# Designing a minibinder against a PemK/MazF family toxin

The site on this target, a type II toxin-antitoxin PemK/MazF family toxin from Actinomycetota, posed a mixed chemical problem. A tryptophan and several prolines offered nonpolar surface, but arginines and acidic residues lay close beside them. A binder had to cover the nonpolar patch while leaving those charges either paired or in water.

Target sequence: MVARGDIVWADLGAPAGRRPVCVLTRDAAISVLTAVTCAPITRTVRGIRSEVAVGTEEGLPEPCVINCDNLVTVPLGLLDAEPVGRVGAVGRARLDQVLRYALDIVW

Starting binder, 67 residues: MKAFSEKFFDWVWKNYSLKESKGLQKAFWLFNDAKEEGLSNEELDKIFQKEIKKFDLEDVLEEFLNS

Co-folded model of the target and the binder:
């Protein structure tokens, strides 16, 4: 079972294809849902505030970014069997800040 | 009609977990980058043939060819 912050390969269909995603759905909901909200990961770095840097520490083979401007809902059956890694505590705090920015959430 | 490389990656997706192989992950990244650039199937296969040896996937490719 995946958890929030996990990095797992997903089949997103054309045009995005098969790529890693970061799971964003809160853990309490994942156990009762058939799909999860994710942010796709790409090697195409734009250098903007809606991107979160990830890499080998998170289980990926190369430096890349989580793209928080392009959230996607992924059925659990389209996720690879096991995550390749996860975002650590510092990266999760940064991810939270970036998500608020990207979705224009005022607190 | 799928390209040879596309058939290979479809087969890998069904038969392997990507957690276990950084080579497979890197190969999927190469394929993703090429498709994002809008390359034709012929161009994808050329890139696949040129680059796949870098990922230490000879045994996986042989298994696919014998499937």
């Amino acid at each position: 079972m995946v958890a929030r912050g996990d990095i797992v390969w997903a089949d997103l269909g054309a045009p995005a294809g098969r790529r890693p995603v970061c799971v964003l759905t809160r853990d309490a909901a994942i156990s009762v849902l058939t799909a999860v909200t994710c942010a796709p990961i790409t090697r195409t770095v734009r250098g903007i505030r809606s991107e979160v840097a990830v890499g080998t520490e998170e289980g990926l083979p190369e430096p890349c970014v989580i793209n928080c401007d392009n959230l996607v809902t992924v059925p659990l059956g389209l996720l690879d069997a096991e995550p390749v890694g996860r975002v650590g505590a510092v990266g999760r705090a940064r991810l939270d800040q970036v998500l608020r920015y990207a979705l224009d959430i005022v607190w | 009609m799928k390209a040879f490389s596309e058939k290979f990656f479809d087969w890998v997706w069904k038969n392997y977990s990507l957690k276990e192989s950084k080579g497979l992950q890197k190969a999927f990244w190469l394929f993703n980058d090429a498709k994002e650039e809008g390359l034709s199937n012929e161009e994808l296969d050329k890139i696949f043939q040129k680059e796949i040896k870098k990922f230490d996937l000879e045994d996986v490719l042989e298994e696919f060819l014998n499937s």

The binder met the site with two helices and the loop between them. Each trial mutated the working design, meaning the best binder up to that point. All structures and outcomes described here were computed, and none was tested experimentally.

## Trial 1

Leu18Thr, Lys26Asp and Asn32Val together lowered predicted affinity, so the starting binder remained the working design. In the loop, Thr18 added a hydrogen bond to target Asp80. On the second helix, however, Asp26 kept little contact with target Pro61, and Val32 exchanged a hydrogen bond to the backbone of target Arg18 for packing. Either loss may have outweighed the gains.

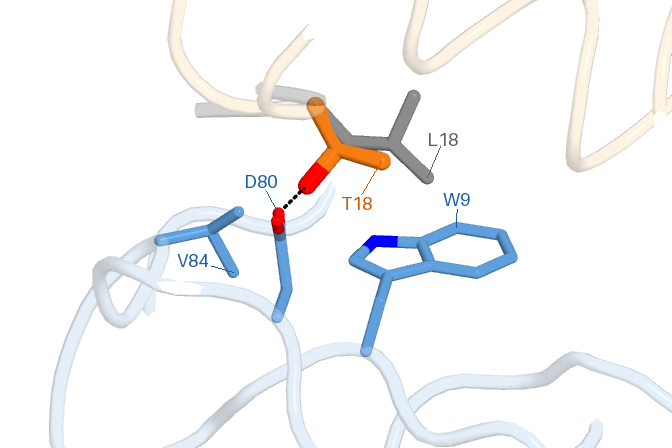
Leu18Thr beside target Trp9, Asp80 and Val84, with the old side chain in gray, the new one in orange and target residues in blue. Only one of the repeated predictions is pictured each time, with dashes for its possible hydrogen bonds; only those that persist from model to model count as bonds in the text.

## Trial 2

Phe28Ser had a strongly negative predicted effect and was discarded. From the second helix, Phe28 had rested against target Trp9 and Arg18. With serine there, the binder could not be placed reliably, probably because a small polar group left that surface uncovered.

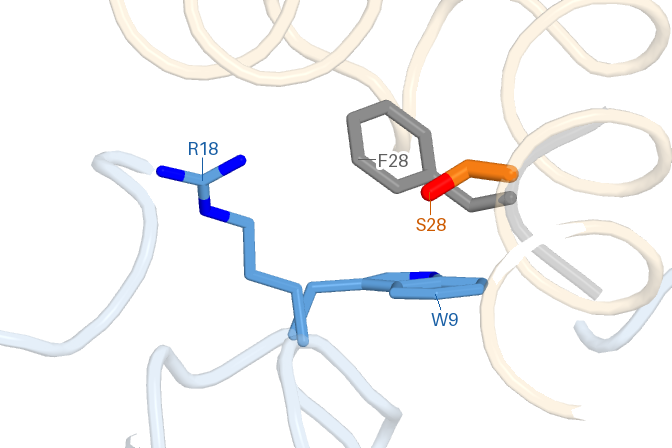
Phe28Ser, laid onto the earlier design's pose, with target Trp9 and Arg18.

## Trial 3

With Lys19Tyr, predicted affinity was higher, and this variant became the working design. The loop lysine had touched target Glu82. Tyrosine kept that contact, reached target Ala81 and made a backbone hydrogen bond to target Asp80. The ring may have seated the loop better, although contacts shifted elsewhere too, with binder Trp29 now reaching target Cys64.

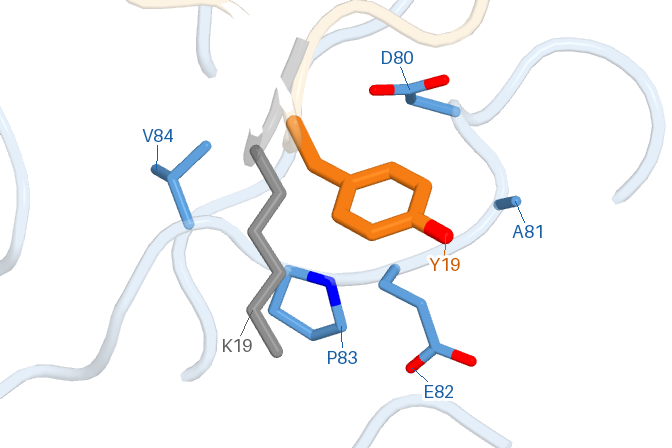
Lys19Tyr alongside the target stretch from Asp80 to Val84.

## Trial 4

Lys26Phe and Phe28Trp, both on the second helix, gave much lower predicted affinity. Lys26 had only grazed target Pro61, whereas Phe28 had lain against target Trp9 and Arg18. No dependable binding arrangement emerged for the pair. Tryptophan may have been too bulky at position 28, but this trial could not separate the mutations.

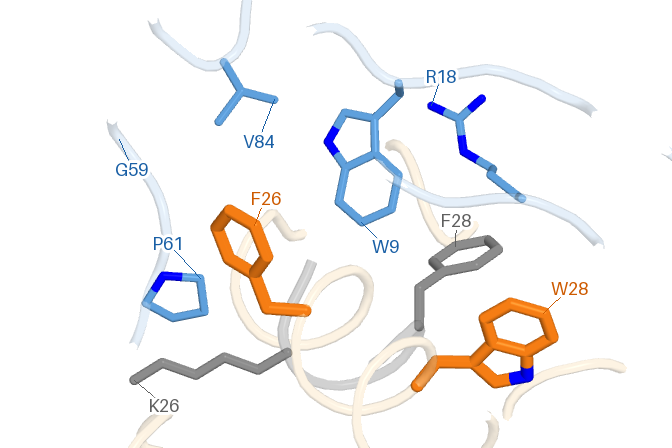
Lys26Phe and Phe28Trp with target Trp9, Arg18 and Pro61.

## Trial 5

The predicted effect of Trp13Tyr, Ser17Ala and Asn32Ser was strongly negative. On the first helix, Tyr13 gained a hydrogen bond to the backbone of target Asp11 but lost the tryptophan's contacts with target Trp9 and Ala10. Ala17 gave up marginal loop contacts, and Ser32 still bonded to the backbone of target Arg18 but no longer touched target Arg19. Reduced packing was a plausible shared cause.

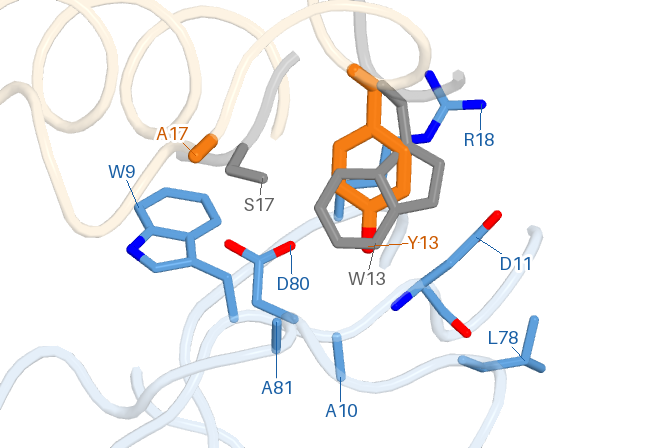
Trp13Tyr and Ser17Ala near target Trp9, Ala10, Asp11, Arg18 and Asp80.

## Trial 6

Asp33Leu alone made predicted affinity much lower. The aspartate, on the second helix, had formed a salt bridge with target Arg43, while leucine scarcely reached target Arg43 or Thr44. This arginine appeared to need an acidic partner, a role that a hydrocarbon of similar size could not fill.

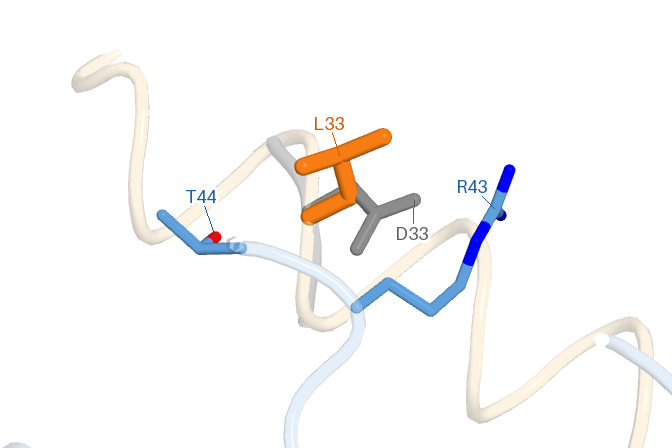
Asp33Leu opposite target Arg43 and Thr44.

## Trial 7

Combining Tyr19Glu with Asn32Ile had a negative predicted effect. Glu19 lay along target Glu82, Pro83 and Val84 without the backbone hydrogen bond to target Asp80. Ile32 touched target Trp9 and Arg19 but, like valine before it, lost the bond to the backbone of target Arg18. The extra packing apparently did not repay these polar losses.

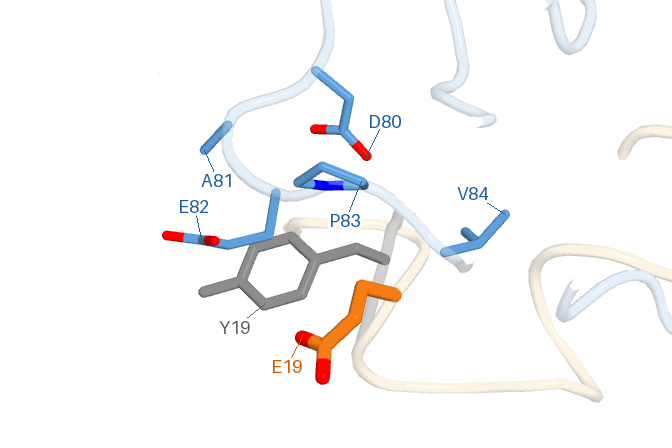
Tyr19Glu beside target Asp80, Glu82, Pro83 and Val84.

## Trial 8

Lys14Glu left predicted affinity essentially unchanged and was not carried forward. Neither side chain at this first-helix position made lasting contact with the target, which probably explained why reversing the charge mattered so little.

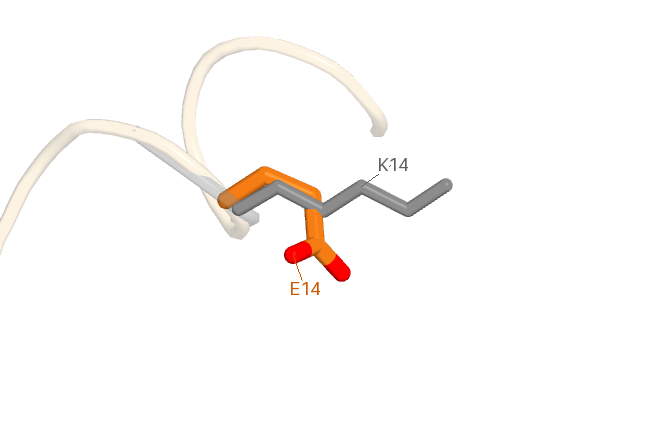
Lys14Glu, with no target residue near enough to be drawn.

## Trial 9

Predicted affinity was far lower with Asp10Trp and Tyr19Asp, and the binder's placement became uncertain. The first mutation removed a salt bridge from the first helix to target Arg18. The second put a carboxylate where tyrosine had contacted target Asp80 and Glu82. Lost attraction and new repulsion could both have contributed.

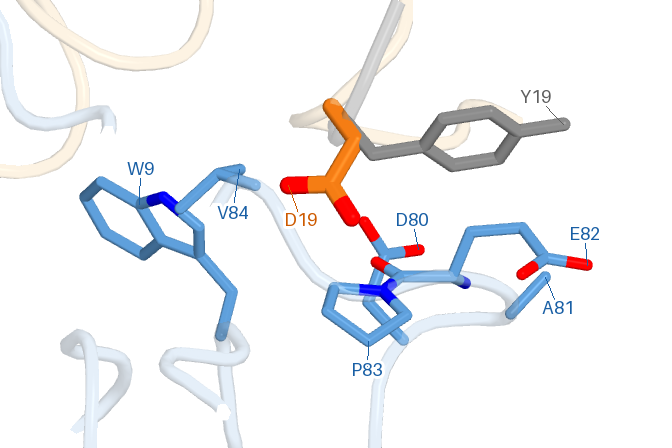
Tyr19Asp, superimposed on the earlier design's pose, near target Asp80, Ala81 and Glu82.

## Trial 10

Asn32Lys had a large negative predicted effect. The asparagine's hydrogen bond to the backbone of target Arg18 gave way to one with the backbone of target Ala16, and the lysine's positive charge sat close to target Arg19. Repulsion was a likely cause, and binder Tyr19 also lost its bond to target Asp80.

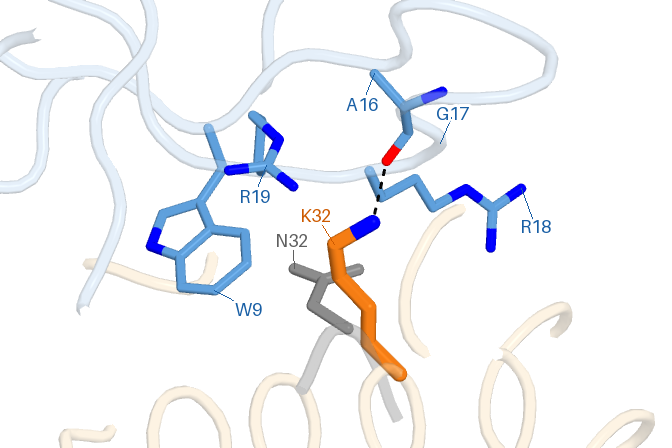
Asn32Lys beside target Ala16, Arg18 and Arg19.

## Trial 11

Phe28Asp sharply lowered predicted affinity. As with serine, removing the ring that had covered target Trp9 and Arg18 left no credible bound structure. Even a charge complementary to the arginine seemed no substitute for nonpolar bulk.

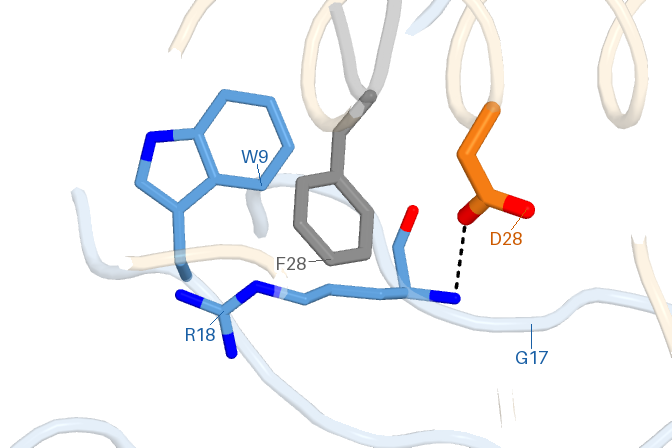
Phe28Asp with target Trp9, Gly17 and Arg18.

## Trial 12

For Trp13Asp, the predicted effect was strongly negative. Asp13 formed a salt bridge with target Arg18, but binder Asp10 lost its own bridge to that residue, and the tryptophan's packing against target Trp9, Ala10 and Asp11 disappeared. The binder apparently surrendered a broad contact merely to swap one ion pair for another.

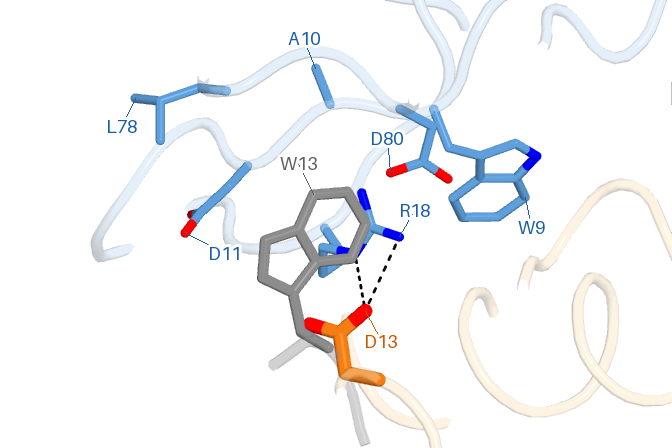
Trp13Asp among target Trp9, Ala10, Asp11 and Arg18.

## Trial 13

Tyr19Lys and Leu30Glu gave higher predicted affinity, and both entered the working design. Lys19 formed a salt bridge with target Glu82. On the second helix, Glu30 paired with target Arg43, where leucine had made no stable contact. Because position 19 had reverted, this binder differed from the start only by Leu30Glu, which pointed to the added acid as the source of the gain.

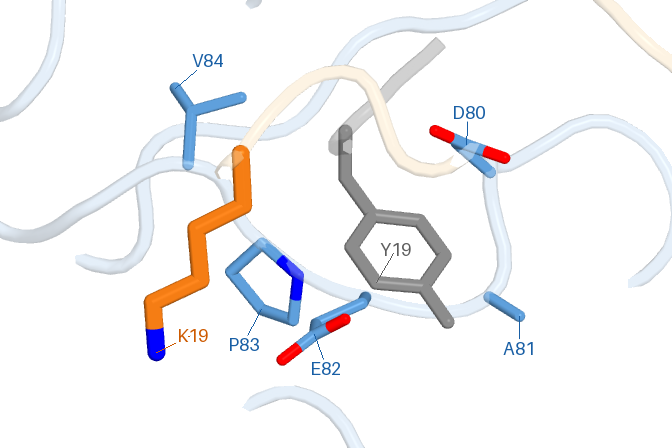
Tyr19Lys next to target Asp80, Glu82 and Val84.

## Trial 14

The predicted effect of Tyr16Lys, Phe28Met and Asn32Tyr was positive, and all three were carried forward. Loop position 16 had no persistent target contact before or after. Met28 preserved the packing against target Trp9 and Arg18, suggesting that a flexible nonpolar chain could replace the ring. Tyr32 lay against target Gly17 and Arg18 and still offered that arginine a hydrogen bond, while binder Phe9 gained a backbone bond to it. No single mutation could be credited.

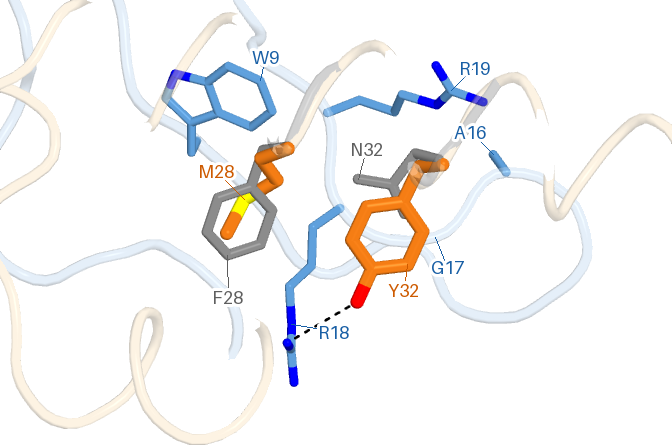
Asn32Tyr and Phe28Met with target Trp9, Gly17, Arg18 and Arg19.

## Trial 15

Leu18Glu, Glu30Thr and Glu36Phe left predicted affinity much lower. Glu18 brought a negative charge close to target Asp80, and Phe36, on the second helix, forfeited a salt bridge with target Arg19. Thr30 hydrogen-bonded to target Arg43, which Glu30 by then only brushed. The charge changes at positions 18 and 36 thus seemed the likelier causes.

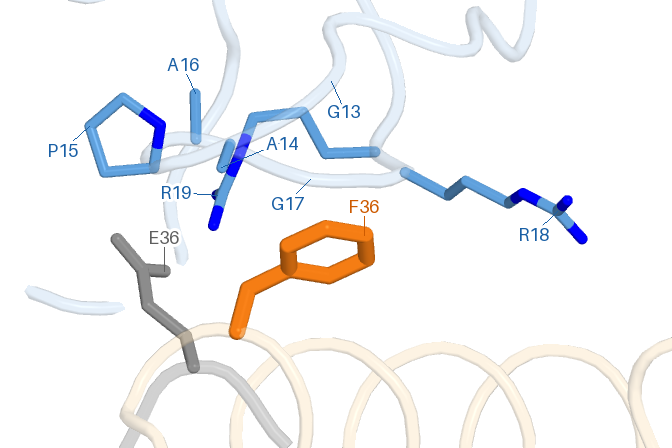
Glu36Phe along the target stretch from Gly13 to Arg19.

## Trial 16

Together, Gln25Phe, Met28Arg and Glu36Leu had a negative predicted effect. On the second helix, Phe25 covered more nonpolar surface but lacked the glutamine's hydrogen bonds to target Trp9 and the backbone of target Gly59. Arg28 lost contact with target Arg18, and Leu36 could not pair with target Arg19. Any of these losses might have accounted for the decline.

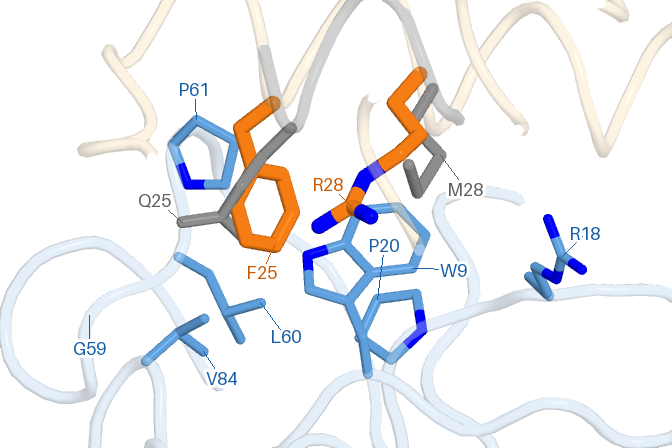
Gln25Phe and Met28Arg near target Trp9, Arg18, Gly59 and Pro61.

## Trial 17

Lys26Phe, this time alone, lowered predicted affinity. The ring retained the lysine's contact with target Pro61 and added target Glu62, while binder Lys22 lost touch with target Leu60. These small changes did not clearly explain the result.

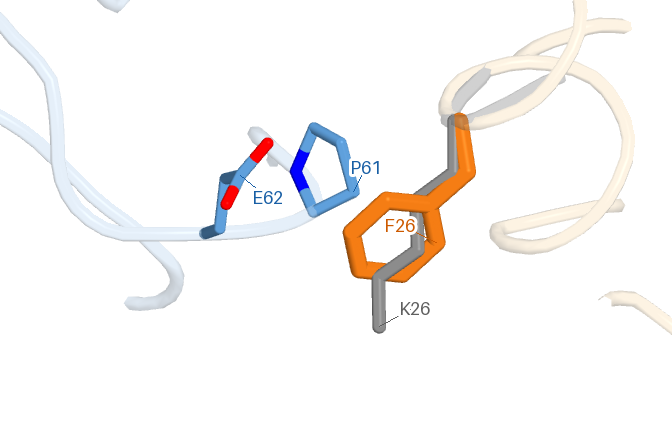
Lys26Phe beside target Pro61 and Glu62.

## Trial 18

With Gln25Ser and Lys26Asp, predicted affinity was lower. Ser25 still touched target Trp9 but lost the glutamine's hydrogen bonds and its reach to target Pro61 and Val84. Asp26 stayed against target Pro61. Serine was plausibly too short, though the charge reversal at position 26 may also have mattered.

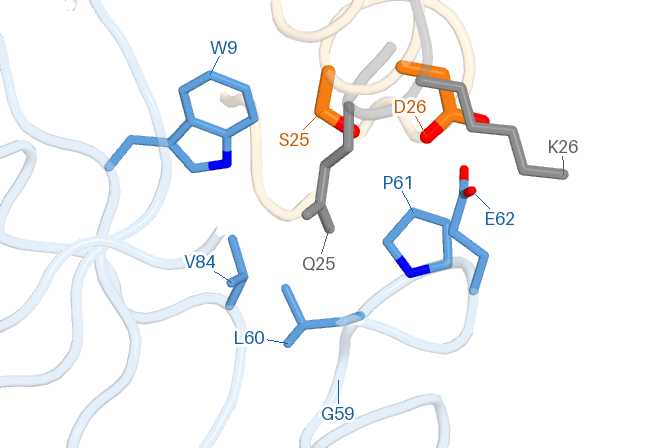
Gln25Ser and Lys26Asp with target Trp9, Gly59, Pro61 and Val84.

## The final design and what the predictions favored

The best design was that of trial 14, carrying Tyr16Lys, Phe28Met, Leu30Glu and Asn32Tyr. Its predicted affinity was far higher than the starting binder's, and its interface was modelled with confidence.

Final sequence: MKAFSEKFFDWVWKNKSLKESKGLQKAMWEFYDAKEEGLSNEELDKIFQKEIKKFDLEDVLEEFLNS

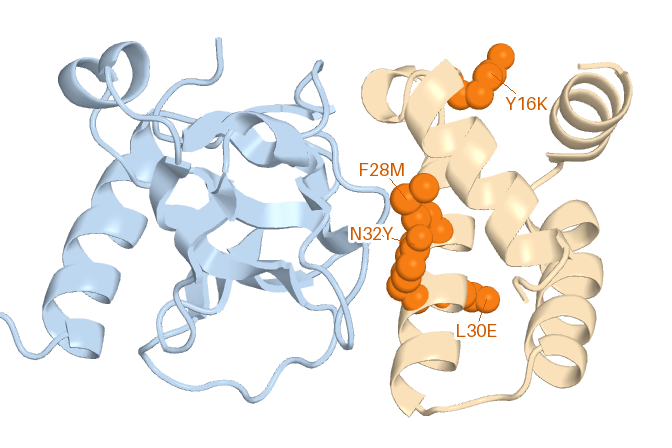
The final complex, with the target in pale blue, the binder in pale orange and side chains that differ from the start as orange spheres.

The predictions favored nonpolar cover for target Trp9 and Arg18, supplied by tryptophan at binder position 13 and phenylalanine or methionine at 28. Binder Trp29 spanned the target surface from Trp9 to Arg43 and Pro61, although it was never varied. Beside this core, the better designs had side chains that could both pack and hydrogen-bond: glutamine at 25, and asparagine or tyrosine at 32.

Around the edge, the predictions favored acids facing the target's arginines, with binder Asp10 at Arg18, binder Glu30 and Asp33 near Arg43, and binder Glu36 at Arg19. The evidence was clearest for positions 30 and 33, since the others changed only in combinations. Lysine or tyrosine suited position 19, and no variant that replaced Lys26 improved.

Disfavored choices included small polar residues at 28, aspartate at 13, leucine at 33 and a positive charge at 32. On weaker evidence from combined mutations, the predictions also argued against acids at binder positions 18 and 19, which faced the target's own Asp80 and Glu82.